# Mutating a helical minibinder against a thioredoxin-like protein from Tenacibaculum

A methionine on a helix, right beside a tyrosine, is the most distinctive residue of this site on a thioredoxin-like protein from Tenacibaculum. The starting design was a 63-residue minibinder that laid two helices against it. Every gain, loss and unchanged result below is a computational estimate, as is every structure.

Target sequence: MNKSKNHYLGVREYIWILFCFTFLIGCSKRNETDFSKKALQDILVTKAGDSIKVEDVFALNTDKKLVFNIWASWCKDCLNSIPKNNTLMREYSDFHYINISIDKNYMEWSKALHKYDVFGDHYYLPSGWDGDFSEFLQLDWIPRYLIVNEDKTIEVFDCTRLKENVLDNTLKN

Starting binder: NVLPANIKTPEDRDEAEFYLDLFRGLYAVFKRKGDALSRKNLEQAEAEIRKYEFKIAALKAAQ

Predicted structure:
């Protein structure tokens, strides 16, 4: 009786199943707790035209949790969220609010900041959808929110709506 | 020259003059900085400056 070939068929199928699970886990990076070095090294531009790294935002803001809002002036859902977001953000003053735009270019972003009253600090992300920061986030939709602890660990990685219960739960931790 | 479709009122001219001044200021900032990213932004600012100069000139010619 030749059991060895049929027995190894079970092992090979198990190896393929483990490979598929590893691949699915690797493709499902939407629950990251730590920024990659590449994401932290991506470039932001300030309203004054200065280039800084994403990590510099954390160095400037050490006393409160950070709420990131990734948006663009061409994004209707982003624009429609502004009034509700502004009200909520003013009520929840124990956060720093960091708006990162993926507008087509700096000039479109500058026009948007003149046109729309967006609460918080403002940065432009020149790499847009395809840079290291957006790749780390697996960014496929805006508006996109993250909440980051004072120690730079990510408390909320993937959120499309900023709500009271999300902010309340974060403050408990 | 055909008038740009988005210049319709005196308010459109005032807005165009505001953005022209904004982008001339940003042009000066990026020119001073001189790094690779600032050179890309400089080119875009220059394109926006030309766009708004054309819009303003077109409005004046349509008197």
């Amino acid at each position: 009786m030749n059991k060895s070939k049929n027995h190894y068929l079970g092992v090979r199928e198990y190896i393929w199943i483990l490979f598929c699970f590893t691949f699915l886990i690797g493709c499902s990076k939407r629950n990251e707790t730590d920024f990659s070095k590449k994401a932290l090294q991506d470039i932001l531009v300030t309203k004054a035209g200065d280039s800084i790294k994403v990590e510099d935002v954390f160095a400037l803001n050490t006393d409160k949790k950070l709420v990131f809002n990734i948006w663009a002036s061409w994004c209707k859902d982003c624009l429609n969220s502004i009034p509700k977001n502004n009200t909520l953000m003013r009520e929840y003053s124990d956060f720093h609010y960091i708006n990162i735009s993926i507008d087509k270019n700096y000039m479109e972003w500058s026009k948007a900041l003149h046109k729309y009253d967006v609460f918080g600090d403002h940065y432009y992300l020149p790499s847009g959808w395809d840079g290291d920061f957006s790749e780390f986030l697996q960014l496929d939709w805006i508006p996109r929110y993250l909440i980051v602890n004072e120690d730079k660990t990510i408390e909320v990685f993937d959120c499309t709506r900023l709500k009271e219960n999300v902010l309340d739960n974060t403050l408990k931790n | 020259n055909v008038l740009p479709a988005n210049i319709k009122t005196p308010e459109d001219r005032d807005e165009a003059e505001f953005y022209l001044d904004l982008f001339r200021g940003l042009y000066a900032v990026f020119k001073r900085k001189g790094d690779a990213l600032s050179r890309k932004n400089l080119e875009q600012a220059e394109a926006e400056i030309r766009k708004y100069e054309f819009k303003i000139a077109a409005l004046k010619a349509a008197q």

The methionine was target M107, and the tyrosine Y106. From the binder's first helix, F23, L26 and F30 covered this pair, F18 and Y19 reached target H114, and K33 formed a salt bridge with target D50. From the second helix, A45 and E48 lay against M107, Q44 against target N105, and L37 against target P126.

All mutations were in the binder. Each trial was built on and compared with the best design so far, called the template.

## Trial 1: Y19->L/F30->Y

With Y19->L/F30->Y, predicted affinity was much lower. In the template's first helix, Y19 rested on target K111 and H114, and F30 on target G49, Y106 and M107. The variant could not be placed reliably, so its contacts were unknown. Leucine gives up a flat ring and tyrosine adds a hydroxyl that needs a partner; either could have been costly.

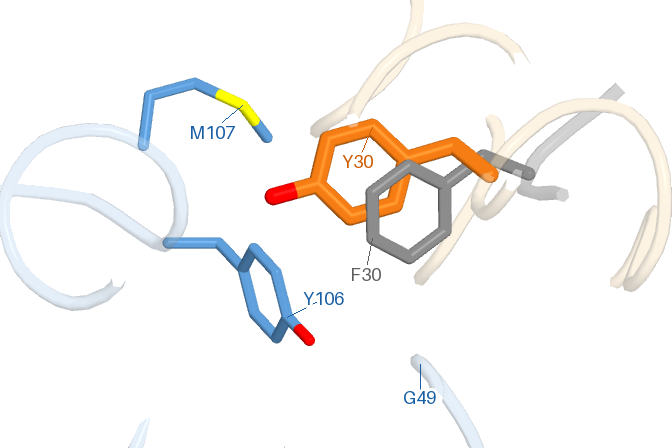
F30->Y by target G49, Y106 and M107, overlaid on the earlier pose, with the old side chain gray, the new one orange and target residues blue. Dashes in these pictures mark polar contacts in a single prediction; some don't hold up in repeat predictions, and the text doesn't count them.

## Trial 2: A45->R

A45->R was predicted to weaken binding greatly. The alanine's methyl group had sat directly against target M107, and no dependable pose emerged with arginine. A long, charged side chain probably had too little room where the second helix approached the methionine.

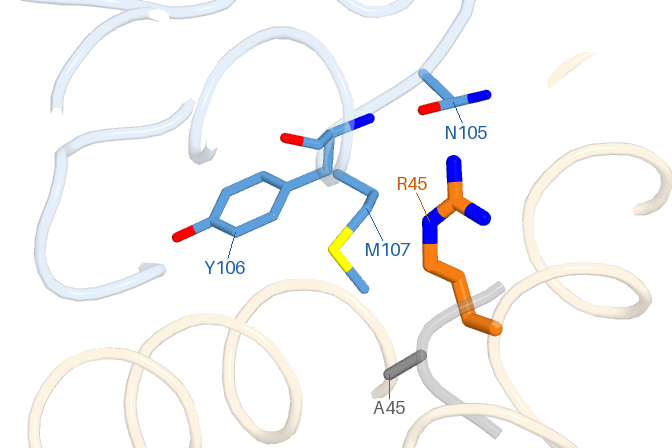
A45->R with target N105, Y106 and M107.

## Trial 3: F23->V/A45->W

Computed binding went down with F23->V/A45->W. Both positions had touched target M107, and F23 also met target K111. The new arrangement was uncertain, but a big ring at 45 evidently did not make up for a smaller side chain at 23. Valine may have left a gap, tryptophan may have crowded the methionine, or both.

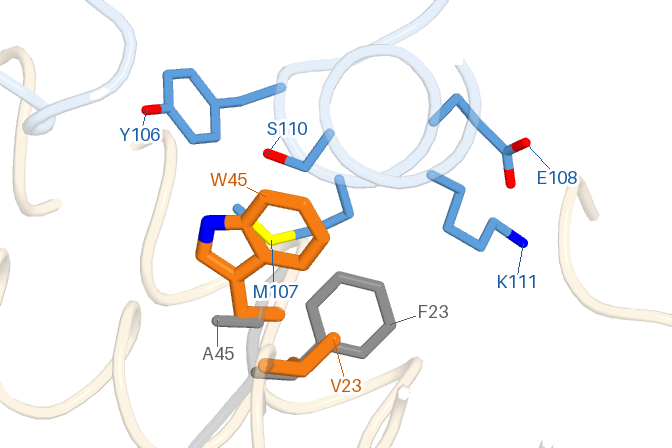
F23->V/A45->W overlaid on the earlier pose, near target Y106, M107 and K111.

## Trial 4: L22->Y

L22->Y was predicted to be deleterious. This first-helix leucine only grazed target S110, and the tyrosine variant had no trustworthy pose. So light a contact does not explain the loss, though the larger ring may have been hard to accommodate.

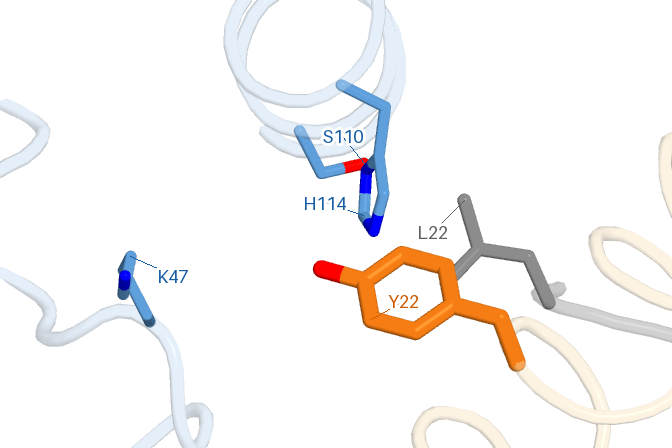
L22->Y with target K47, S110 and H114.

## Trial 5: L26->W/F30->L

L26->W/F30->L sharply lowered predicted affinity. These residues, one helical turn apart, had both leaned on target Y106, with F30 also covering target G49 and M107. Moving the aromatic bulk from 30 to 26 left the pose unresolved. Both remained hydrophobic, which suggests that shape mattered here too.

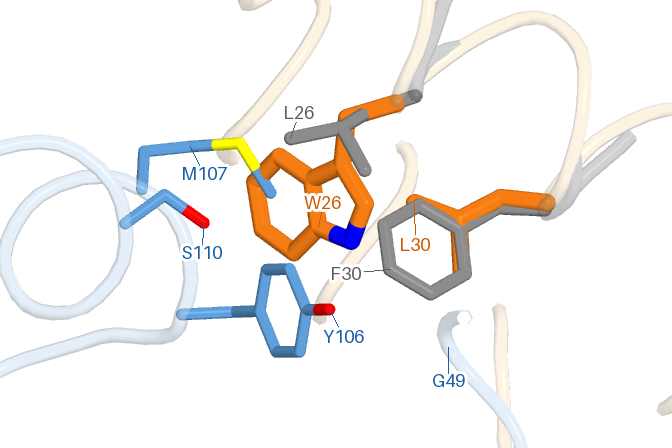
L26->W/F30->L overlaid on the earlier pose, beside target G49, Y106 and M107.

## Trial 6: Y19->L/A45->V

For Y19->L/A45->V, computed binding went down. Y19 had lain against target K111 and H114, and A45 against target M107; the variant's contacts could not be established. Valine is bulkier than alanine and less suited to a helix, while leucine lacks tyrosine's broad face. The pairing left their shares of the loss unknown.

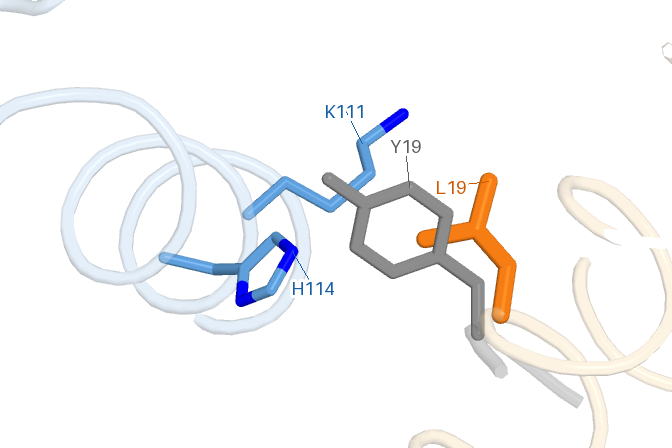
Y19->L overlaid on the earlier pose, with target K111 and H114.

## Trial 7: F23->M/D35->E

F23->M/D35->E was predicted to weaken binding substantially. F23 had pressed on target M107 and K111, whereas D35, in the loop between the helices, just brushed target S51. No reliable complex resulted. Replacing a rigid ring with a flexible chain seems the likelier cause, although neither mutation was tested alone.

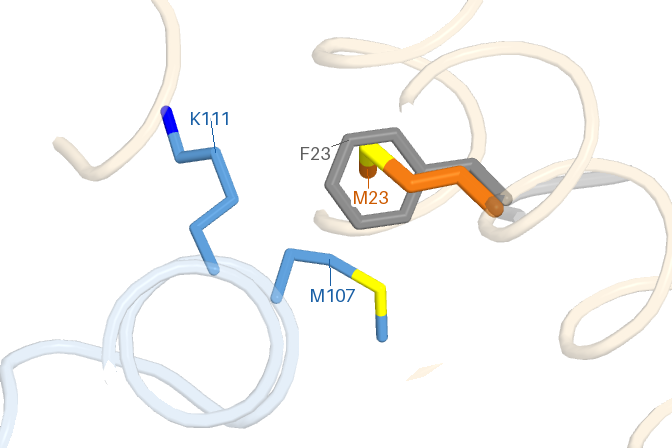
F23->M overlaid on the earlier pose, with target M107 and K111.

## Trial 8: F23->W/Q44->N

Predicted affinity was far lower for F23->W/Q44->N. The modelling gave no clear replacement for F23's contacts with target M107 and K111, or Q44's with target N105. Tryptophan may have been too wide, or asparagine too short. Smaller, more flexible and larger residues at 23 had now all accompanied losses, always with a second mutation.

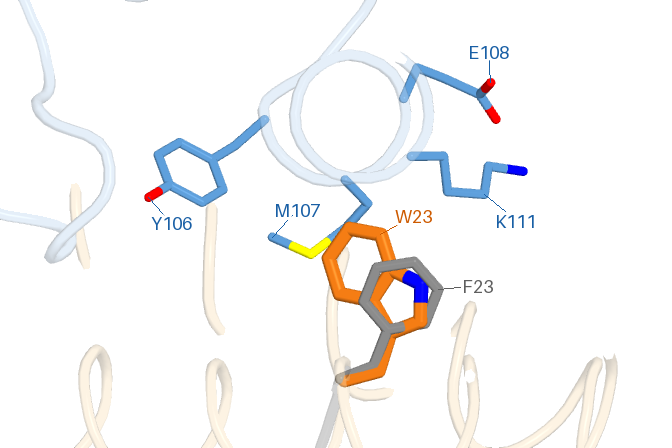
F23->W overlaid on the earlier pose, near target Y106, M107 and K111.

## Trial 9: E43->R/Q44->E

E43->R/Q44->E was predicted to be beneficial, and the variant became the template. In the second helix, position 43 had no lasting target contact before or after, and E44 lay against target N105 just as Q44 had. These contacts did not account for the gain. Glutamate keeps glutamine's length while adding a charge that accepts hydrogen bonds well, but the arginine could also have contributed.

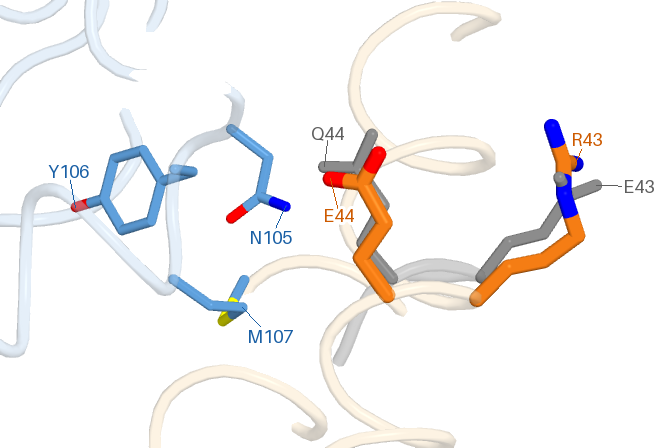
E43->R/Q44->E with target N105, Y106 and M107.

## Trial 10: Y19->F/L26->R

Computed binding went down steeply with Y19->F/L26->R. In this template Y19 touched target K111 and L26 touched target Y106, while the variant's placement was uncertain. Removing a hydroxyl is a modest change, so the more plausible problem was arginine bringing a charge into the hydrophobic patch around Y106.

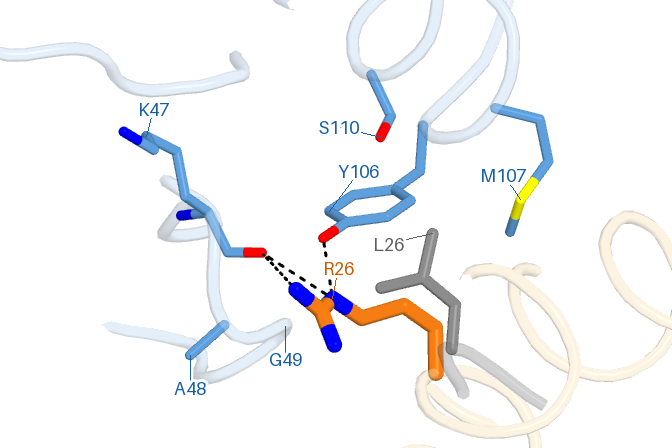
L26->R with target G49, Y106, M107 and S110.

## Trial 11: N41->H

N41->H was predicted to strengthen binding greatly and was carried forward. The asparagine, in the second helix, had only skimmed target Y106 and M107. Histidine settled against target Y106 and Y124, and farther along the helix binder Y52 gained a hydrogen bond to target K111.

An imidazole ring offers tyrosines a flat surface while remaining polar enough for a partly exposed spot. It probably filled space that asparagine had left unused, and the distant hydrogen bond hints at a small adjustment of the whole helix.

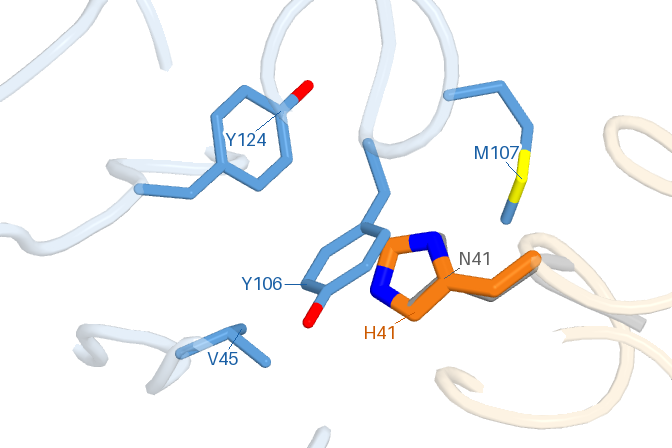
N41->H with target Y106, M107 and Y124.

## Trial 12: L26->I

L26->I lowered predicted affinity. Isoleucine touched target Y106 and M107, as leucine did in this template, but the neighbours changed. Binder F30 lost its contact with M107, and binder H41 left Y106 and picked up target P126. Branching closer to the backbone apparently disturbed the surrounding fit, even with size and hydrophobicity preserved.

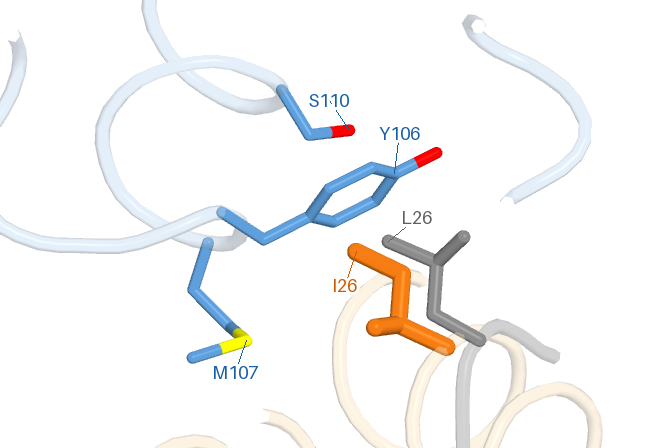
L26->I with target Y106, M107 and S110.

## Trial 13: I7->M/K60->E

I7->M/K60->E was predicted to be neutral, and the template stayed. Position 7, in the N-terminal loop, and position 60, late in the second helix, had no persistent target contact in either version. That was consistent with even a charge reversal making little difference.

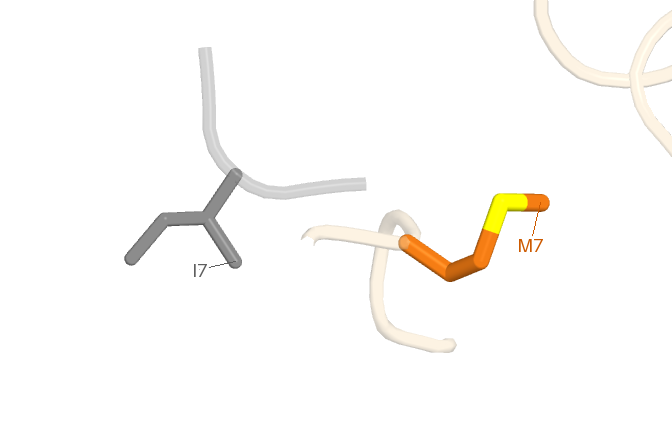
I7->M, with the old binder overlaid on the new pose and no target residue close enough to draw.

## Trial 14: H41->M/A45->W

With H41->M/A45->W, computed binding went down by a large margin. H41 had rested on target Y106 and Y124, and A45 on target M107; the variant had no well-defined pose. Losing the histidine ring could have hurt, and so could crowding at 45, where every larger residue tried had come with a loss.

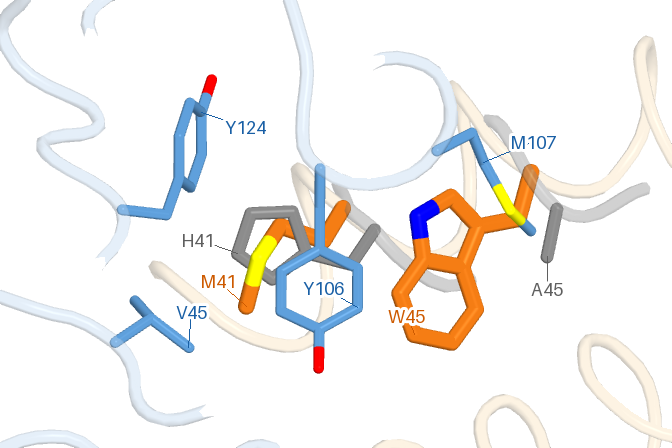
H41->M/A45->W with target Y106, M107 and Y124.

## Trial 15: L22->R/E44->K

L22->R/E44->K was predicted to be strongly deleterious. In this template L22 lay against target H114, and E44 both touched target N105 and hydrogen-bonded to the backbone of target Y106. The new contacts could not be determined. Lysine cannot accept a hydrogen bond as glutamate does, and extra positive charge may have suited a helix bearing target K111 and K115 poorly.

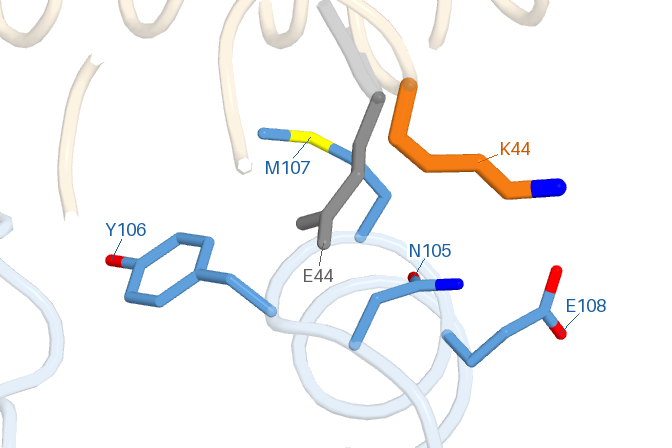
E44->K with target N105, Y106, M107 and E108.

## Trial 16: Y19->F

Predicted affinity was about the same with Y19->F, which was not kept. Phenylalanine preserved the contact with target K111 and also reached target H114. The hydroxyl therefore seemed dispensable. This pointed further toward L26->R as the problem in trial 10, although that trial used an earlier template.

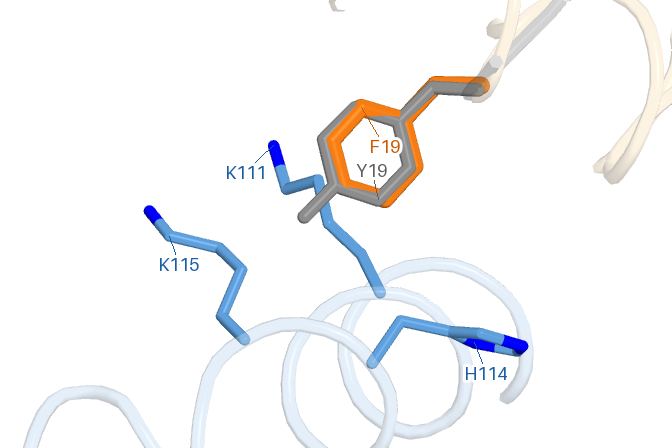
Y19->F with target K111, H114 and K115.

## Trial 17: F23->L/F30->M

F23->L/F30->M made predicted affinity much lower. Both rings had bordered target M107, with F30 extending to target G49 and Y106, and without them no convincing pose was found. Aromatic faces pack well against methionine, and flat rings can lie close to a glycine. Aliphatic chains probably could not reproduce that fit at one or both positions.

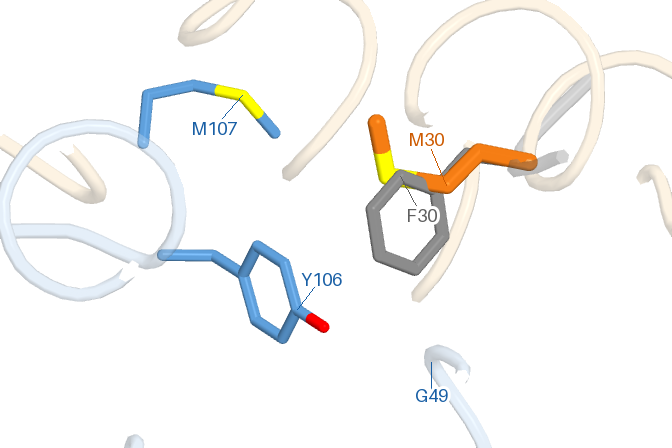
F30->M overlaid on the earlier pose, with target G49, Y106 and M107.

## Trial 18: D14->I/L42->V

Computed binding went up with D14->I/L42->V, and both mutations were kept. Neither position 14 in the first helix nor 42 in the second touched the target consistently, before or after. The contacts offered no explanation. An effect on the binder's own structure was possible, but could not be assigned to either mutation.

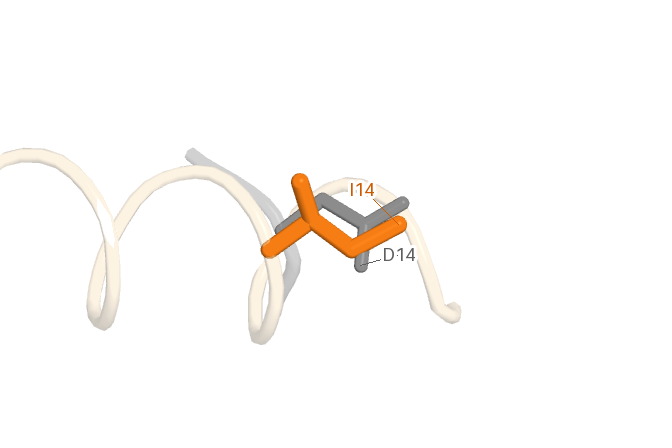
D14->I, with no target residue close enough to draw.

## The final design and what the target wants

The best design came from trial 18 and carried D14->I/N41->H/L42->V/E43->R/Q44->E. Its predicted affinity was much higher than the starting binder's, and its interface was modelled with confidence.

Final binder: NVLPANIKTPEDRIEAEFYLDLFRGLYAVFKRKGDALSRKHVREAEAEIRKYEFKIAALKAAQ

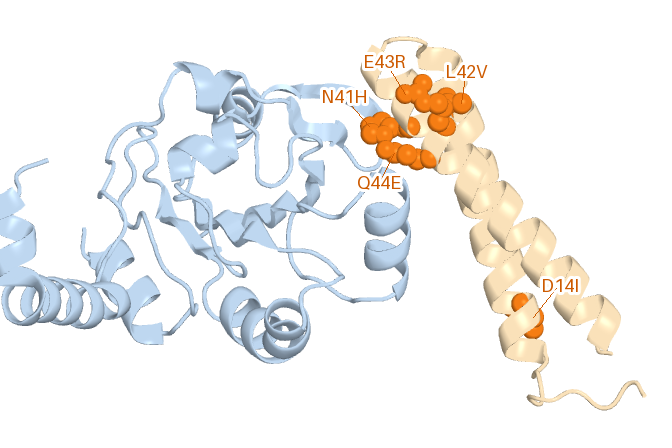
The whole final complex, with the target pale blue, the binder pale orange and the side chains that differ from the start as orange spheres.

The predictions favored a closely fitted hydrophobic surface around target Y106 and M107: phenylalanine at binder positions 23 and 30, leucine at 26, and a small alanine at 45. The evidence for the two phenylalanines came only from paired mutations. Histidine at 41 gave the clearest gain from a single mutation, and in the final model it retained its contact with Y106, though not with target Y124.

Around that centre, the models favored an aromatic ring at 19 against target K111, with or without a hydroxyl, and leucine at 22 beside target H114, which binder F18 also touched. Polar support came from binder E44 bonding to the Y106 backbone, binder Y52 to K111, and binder K33 to target D50. Binder E48 and K51 remained near like charges, target E108 and K111 respectively, and were never varied.

The changes to avoid, by these predictions, were extra bulk at 45, tyrosine at 22, and even a switch to isoleucine at 26. Replacing the rings at 23 or 30, or putting positive charges at 22, 26 or 44, also accompanied lower predicted affinity, though always alongside another mutation.